Editing an antibody against a cupin domain protein

The target was the (S)-ureidoglycine aminohydrolase cupin domain-containing protein from Streptosporangium: MPEILVPETADLARMVGAAGLFAVPAGDVRLSPDELDPAQILAGSPQTSSVELWSSPDGSQSRGIWEITPGTVTDVERDEIFVVLSGRATVEVEGGASIELVPGSVCLLAEGAKTTWIVHETLRKVYHSIS

The starting antibody Fv, with its heavy (H:) and light (L:) chains each numbered sequentially, was: VH: QVQLQQSGPGLVKPSQTLSLTCTVAGGSVSELGYRWSWIRQPAGKGLEWIGRIFNLVTTVYNPSLKSRVTISVDTSKNQFSLRLSSVTAEDTAVYYCARNKPPQKFSRRIGLVWGKGTTVTVSS VL: AIRMTQSPSSLSASVGDRVTITCQASQDIRDKLNWYQQKPGKAPKLLIYVASKLQTGVPSRFSGSGFGTDFTFTISSLQPEDIATYYCQQYGGIVPTFGQGTKLEIK

Backbone model:
């Protein structure tokens, strides 16, 4: 089997920025740690990391890869669609349903939804969001 | 901790090209997701955004300056740069470079860092 | 480009006073607004982002509110070190733009 190679950070940036066609194994993309807001942590020591691969010129739309380690966090959501690549989580919506996320799940988040994420296994997703 | 170190001439003659450079310390200009921006401020006046480069290649410029502005990245030197052509006295200002990363999911912190500024005077 | 109208242009207040500065956008920018403090000879310092969120390390006497076109920045109890010029900045459009600034002085 030929090895699957992940491009170096600079080469990936040039592929993404050239507005051309490219493909990379999303599970292998190196992510940068984010500064997590401690006020949003209810349990555990979750950490987030991400890479924004594309942004609209006005910054209102974003596409990328995002990851969170186990823990419980709260959020007020943005309009978003995402696909789960790996991991498991339960997402509870204030006043409403509970959603189970597993690899292959497609999720729609509505702007303004107040959620609690209970991350059971490190979850990686590919997303498109509007803010 | 990321710091932005500005360099470039403080005096430029009219009609010449202003060239400023911002060197990234404690981080990488190649890191994805960051906007590398230039902003200027004439003495005693407000701030004007010049443009930015995203993910090494994707640029957006202020339309008022677009015909004269180029923002570029040199990954080997860990720098990003501003070229402003055909300068006049109206381009006299303090020029700032900045790095910006918008808030990410669950983050309360915005990844915004400013350089210290370079005073540029356009004069004969 | 989206115009930002900031009021007042200058303000004089006493230590301990509540200070309010406003910005109005020429079109809807939702919550895409930052507030900066700038002292002479220094780069702007971010205080508030996304209209209302306090940047790390910024004292809790600073706050922001608003959505759409009308935004307010407040210092609940003015301190001597708050002497500065304050700017709003929108990023709801392609080209970010700033208000003209409010120069704050202590009486």

All structures and binding effects described here were computed, not measured.

The first step was L:Ile94Leu, and predicted target engagement was comparable to that of the starting design, which remained the incumbent. In CDR-L3, the isoleucine had rested against Pro57 and Asp58 in a target loop (residues without a prefix are always the target's). Leucine, the same size but branched differently, kept only Pro57, so touching Asp58 seemed to matter little.

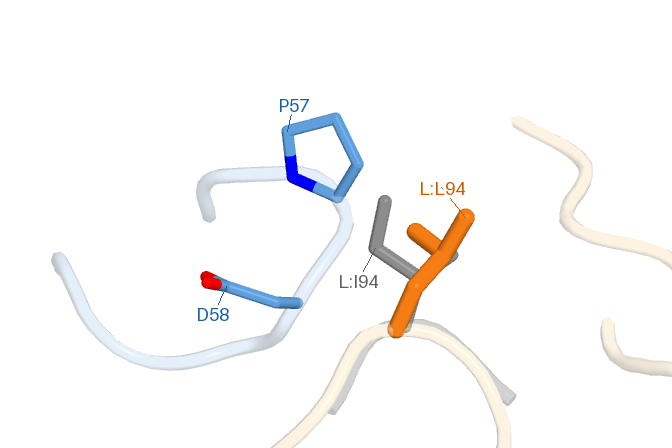
L:Ile94Leu beside the target's Pro57 and Asp58, with the old side chain in gray, the new one in orange and target residues in blue. In every panel, a dashed line is a polar contact in that particular model; the text follows the consensus of the predictions, so the two can differ.

With L:Ile94Thr, the binder was predicted to be on par with the incumbent, and isoleucine stayed. The smaller, more polar threonine also lay against Pro57 alone, while H:Arg52 gained a hydrogen bond to that proline's backbone. The position apparently did not need a large hydrophobic group.

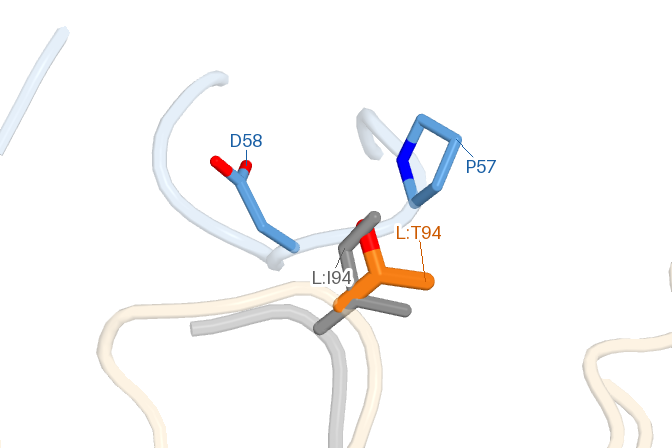
L:Ile94Thr with the target's Pro57 and Asp58.

Engineering in H:Asn55Leu + H:Arg109Pro gave the target a looser predicted partner, and the pair was dropped. In CDR-H2, the asparagine had hydrogen-bonded to the backbone of Glu52. Leucine, with no polar group to offer, leaned on Val16 instead, and neighboring H:Phe54 slipped off Trp54 and Ser55. In CDR-H3, proline gave up the arginine's salt bridge to Glu35 and made no lasting contact. Either edit could have been responsible, and new hydrogen bonds from H:Lys101 and H:Gln104 evidently did not compensate.

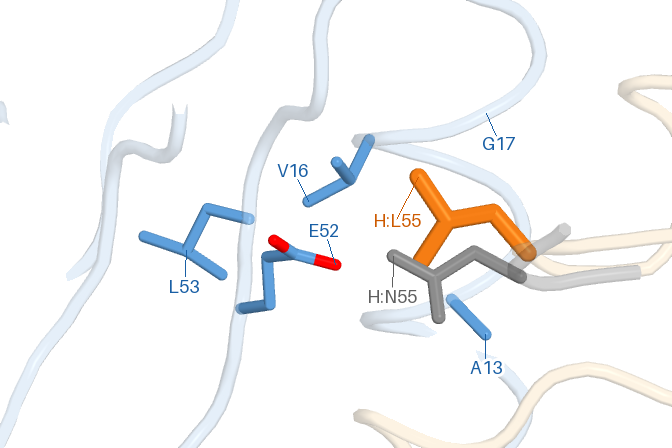
H:Asn55Leu among the target's Ala13, Val16, Gly17, Glu52 and Leu53.

Once H:Gln104Met + H:Arg109Asn was made, the modelled interaction was about as strong as before, so the incumbent stood. Methionine left the glutamine's place against Asp34 and only grazed Ser50, Arg78 and Tyr127. Asparagine replaced the salt bridge to Glu35 with a hydrogen bond, suggesting that a neutral polar partner could serve there. The backbone bond from H:Asn55 to Glu52 vanished here too, so its loss alone probably did not explain the previous step.

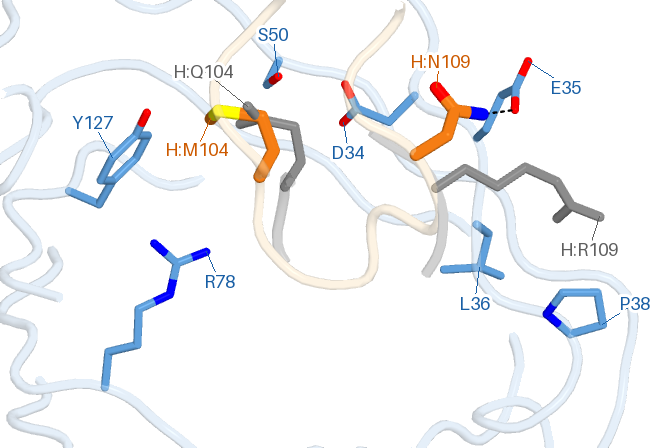
H:Gln104Met + H:Arg109Asn near the target's Asp34, Glu35, Ser50, Arg78 and Tyr127.

Following H:Phe106Leu, the target was expected to be bound better, and this design became the incumbent. The CDR-H3 phenylalanine had sat among Leu36, Trp66, Ile68, Val73 and Asp75, with a backbone hydrogen bond to Asp37. Leucine kept all of this except Ile68 and added Gln40. A smaller, more flexible hydrophobic side chain may have fitted this partly polar pocket more comfortably than a rigid ring.

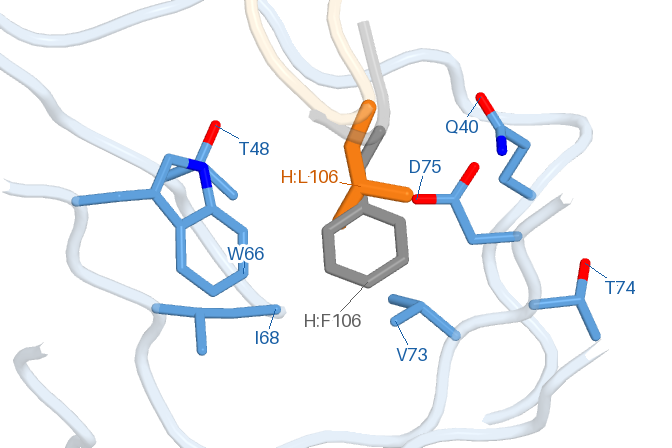
H:Phe106Leu among the target's Gln40, Trp66, Ile68, Val73 and Asp75.

Next came H:Arg35Ser + H:Leu106Phe + L:Tyr91Ile, which sharply reduced predicted engagement and was discarded. In CDR-H1, the arginine had formed a salt bridge with Glu52 and a hydrogen bond with Ser55, and the short serine reached neither. The restored phenylalanine touched more of its pocket than leucine had, but the previous step had already shown it to be the less favored residue. L:Ile91, like the tyrosine, only brushed Asp58. Losing the charge opposite Glu52 plausibly deepened the drop, though that edit was never tested alone.

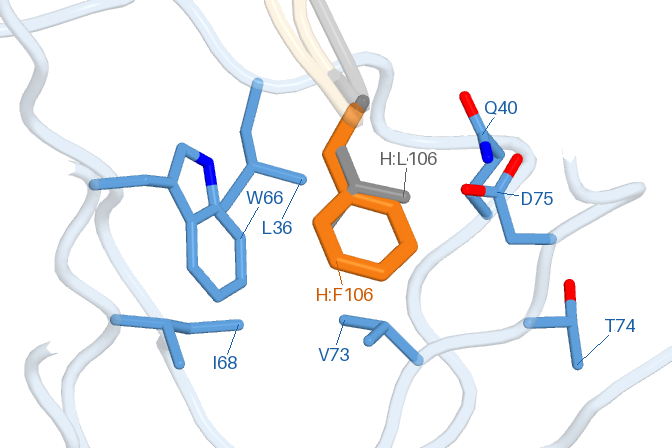
H:Leu106Phe with the target's Leu36, Gln40, Trp66, Ile68, Val73, Thr74 and Asp75.

In terms of predicted binding, H:Arg108Lys + L:Ile94Val left the binder level with the incumbent, and neither edit was kept. Lysine preserved the arginine's backbone hydrogen bond to Glu35 and lay along Glu35, Leu36 and Asp37, but lost the Glu35 salt bridge and the contact with Pro38. Valine covered Pro57 and Asp58 as isoleucine had. That particular salt bridge appeared dispensable.

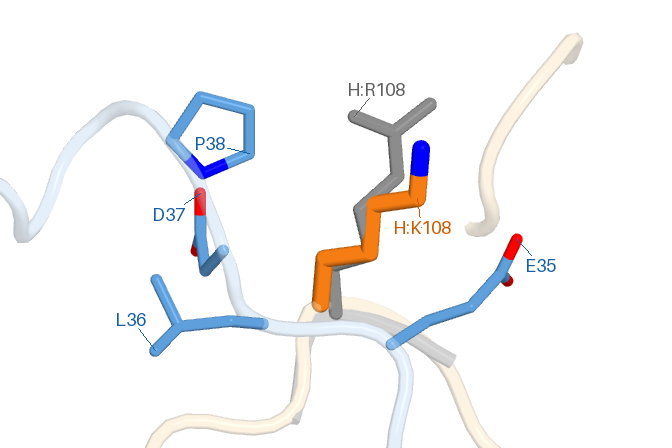
H:Arg108Lys beside the target's Glu35, Leu36, Asp37 and Pro38.

Adding H:Thr58Asn + L:Gly92Ser made for a tighter predicted partner, and both edits entered the incumbent. In CDR-H2, asparagine kept the threonine's hydrogen bond to the backbone of Gly17 and also settled against that helix residue, whose lack of a side chain allows a close approach. The CDR-L3 serine, like the glycine, hardly met Asp58. Elsewhere, L:Lys32 gained a hydrogen bond to the backbone of Ser131, while H:Glu31 and H:Ser107 lost theirs to Ser32 and Glu35. The credit could not be divided between the edits.

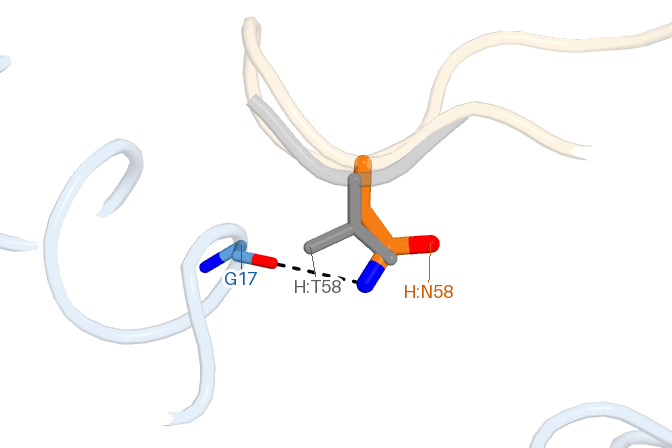
H:Thr58Asn next to the target's Gly17.

After H:Ser107Thr + L:Ile94Val, the computed interaction was essentially preserved, and the incumbent was unchanged. In CDR-H3, threonine skimmed Asp34 and Glu35 just as serine had, so its extra methyl group found little to do. Valine again matched isoleucine against Pro57 and Asp58.

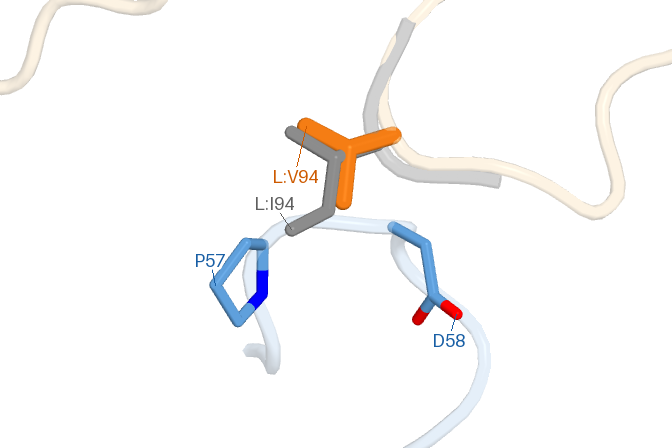
L:Ile94Val with the target's Pro57 and Asp58.

Following H:Lys105Gly + H:Ser107Thr + L:Ser92Thr, the target was predicted to be bound worse, and the edits were set aside. The CDR-H3 lysine had lain against Trp66 and Trp117, bonded to Trp66 through its backbone and formed salt bridges with Asp75 and Glu77, although it sat near the like-charged Lys125. Glycine gave all of that up. H:Thr107 now met Leu36 and Asp75, while H:Leu106 and H:Arg108 lost their backbone bonds to Asp37 and Glu35. L:Thr92 stayed at the fringe of Asp58. Since H:Ser107Thr had just been tolerated, the missing lysine was the likeliest cause.

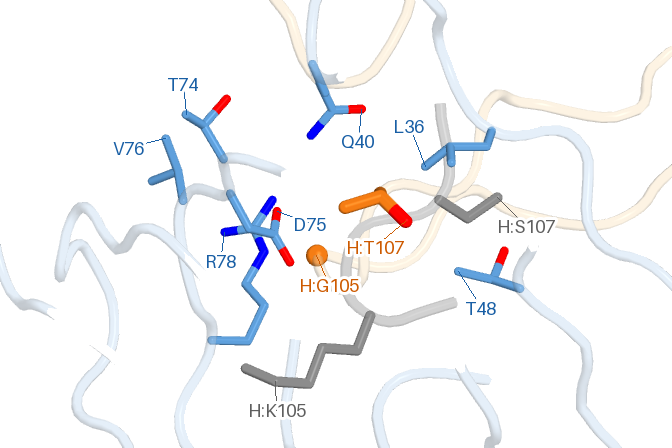
H:Lys105Gly + H:Ser107Thr near the target's Leu36, Gln40, Asp75 and Arg78, with the old binder laid onto the new pose.

On its own, H:Lys105Leu lowered predicted engagement and was not adopted. Leucine lay against Trp66 and Tyr127, a reasonable setting for a hydrophobic group, but could not pair with Asp75 or Glu77. H:Arg108 took over a salt bridge to Asp75, yet the same backbone bonds to Asp37 and Glu35 were lost as in the glycine design. In this version of the loop, the lysine seemed to help hold its neighbors in place.

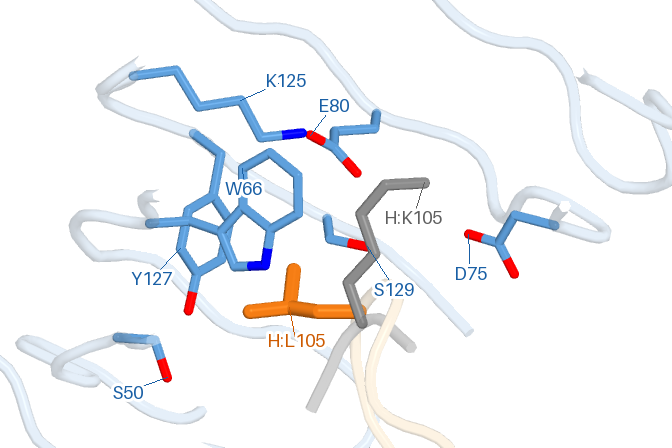
H:Lys105Leu among the target's Trp66, Asp75, Lys125 and Tyr127.

H:Gly33Val made the binder far inferior in predicted binding, and glycine was retained. This CDR-H1 glycine had only just reached Glu52. Valine pressed against Ser32 and Val51, while H:Leu32 lost Thr9, H:Phe54 lost Ser55 and H:Asn55 lost Ala13. A branched side chain probably crowded the spot or disfavored a backbone shape that glycine allows, disturbing both CDR-H1 and CDR-H2.

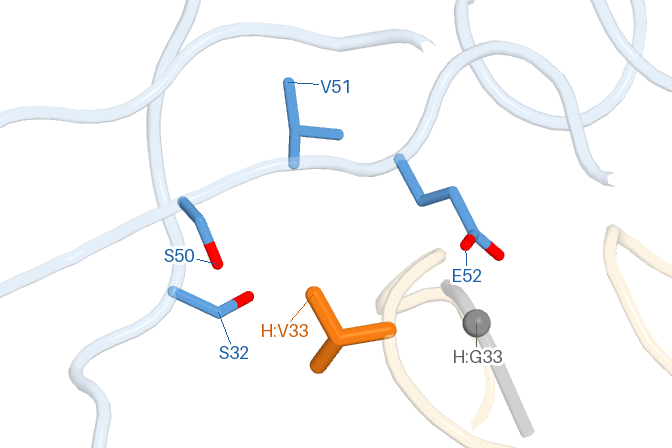
H:Gly33Val beside the target's Ser32, Ser50, Val51 and Glu52.

With L:Lys32Tyr built in, the target had a looser partner in the prediction, so the lysine stayed. From CDR-L1, it had touched Ser131 and hydrogen-bonded to its backbone, whereas tyrosine found no stable contact. Ser131 ends the target chain, where a flexible, positively charged side chain may fit better than a ring. H:Arg35 and H:Phe54 also let go of Ser55.

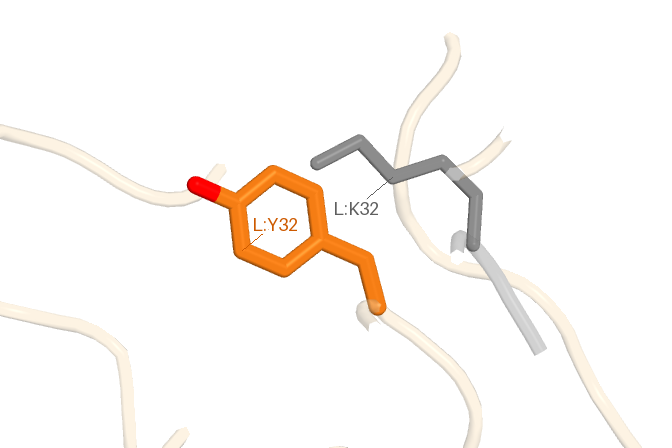
L:Lys32Tyr, with the old binder laid onto the new pose and no target residue close enough to draw.

Once H:Asn100Glu + H:Pro102Gly + H:Lys105Leu was made, the predicted interaction was strengthened, and this design became the incumbent. Neither H:100 nor H:102 held a steady contact with the target, before or after. Leucine again traded the lysine's salt bridges for Trp66 and Tyr127, and H:Leu106 again lost its backbone bond to Asp37. Elsewhere, H:Leu32 shifted from Thr9 to Val16, H:Tyr34 gained a hydrogen bond to Ser32, and H:Phe54 moved from Ser55 to Glu52. Because the leucine alone had hurt, one or both companion edits must have mattered, perhaps by reshaping CDR-H3 as a rigid proline gave way to glycine. The contacts did not settle how.

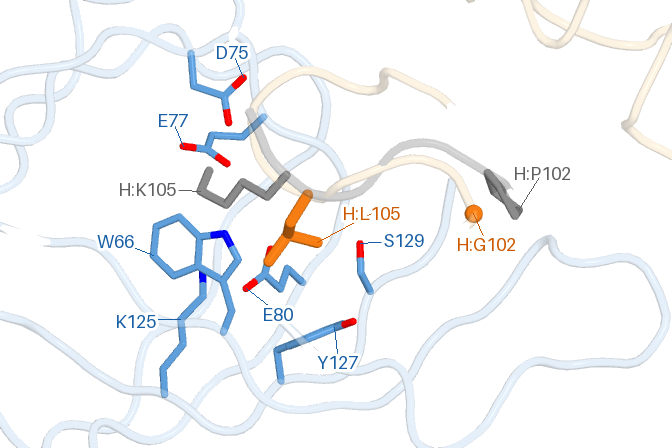
H:Lys105Leu + H:Pro102Gly with the target's Trp66, Asp75, Glu77, Lys125 and Tyr127.

That design was the best overall, with a confidently modelled interface and far better predicted binding than the start. It carried H:Thr58Asn + H:Asn100Glu + H:Pro102Gly + H:Lys105Leu + H:Phe106Leu + L:Gly92Ser.

Its sequence was: VH: QVQLQQSGPGLVKPSQTLSLTCTVAGGSVSELGYRWSWIRQPAGKGLEWIGRIFNLVNTVYNPSLKSRVTISVDTSKNQFSLRLSSVTAEDTAVYYCAREKGPQLLSRRIGLVWGKGTTVTVSS VL: AIRMTQSPSSLSASVGDRVTITCQASQDIRDKLNWYQQKPGKAPKLLIYVASKLQTGVPSRFSGSGFGTDFTFTISSLQPEDIATYYCQQYSGIVPTFGQGTKLEIK

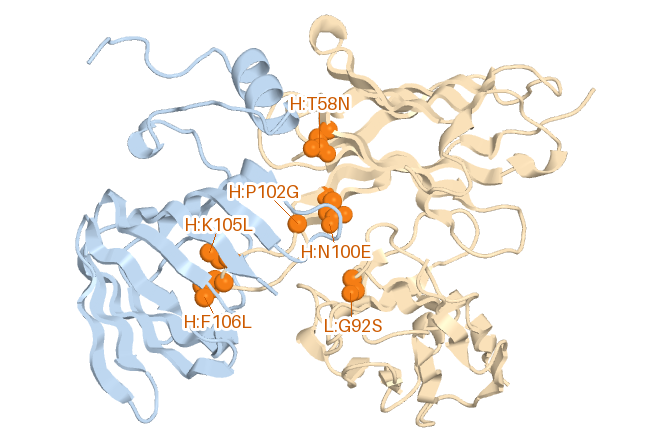
The whole final complex, with the target in pale blue, the binder in pale orange and side chains that differ from the start as orange spheres.

The predictions favored a binder with hydrophobic side chains on the target's nonpolar patches and positive charges opposite its acidic residues. CDR-H3 carried much of the interface, with leucine preferred to phenylalanine at H:106, against Gln40, Val73 and Asp75. At H:105, lysine suited the original loop, while leucine against Trp66 and Tyr127 was favored only alongside H:Glu100 and H:Gly102. In the best design, H:Lys101, H:Arg108 and H:Arg109 paired with Asp34, Asp75 and Glu35, though earlier steps had tolerated lysine at H:108 and asparagine at H:109.

Beyond that loop, H:Leu32, H:Leu56 and H:Val57 covered the helical stretch from Ala10 to Ala18, and H:Asn58 bonded to the backbone of Gly17. The predictions favored keeping glycine at H:33, arginine at H:35 opposite Glu52, and lysine at L:32 beside Ser131, while L:94 accepted several small or medium side chains. They argued against bulk at H:33, a ring at L:32, and removing the H:105 lysine without other changes to its loop. Designs that stripped the polar groups from H:35, or from H:55 and H:109 together, were also disfavored.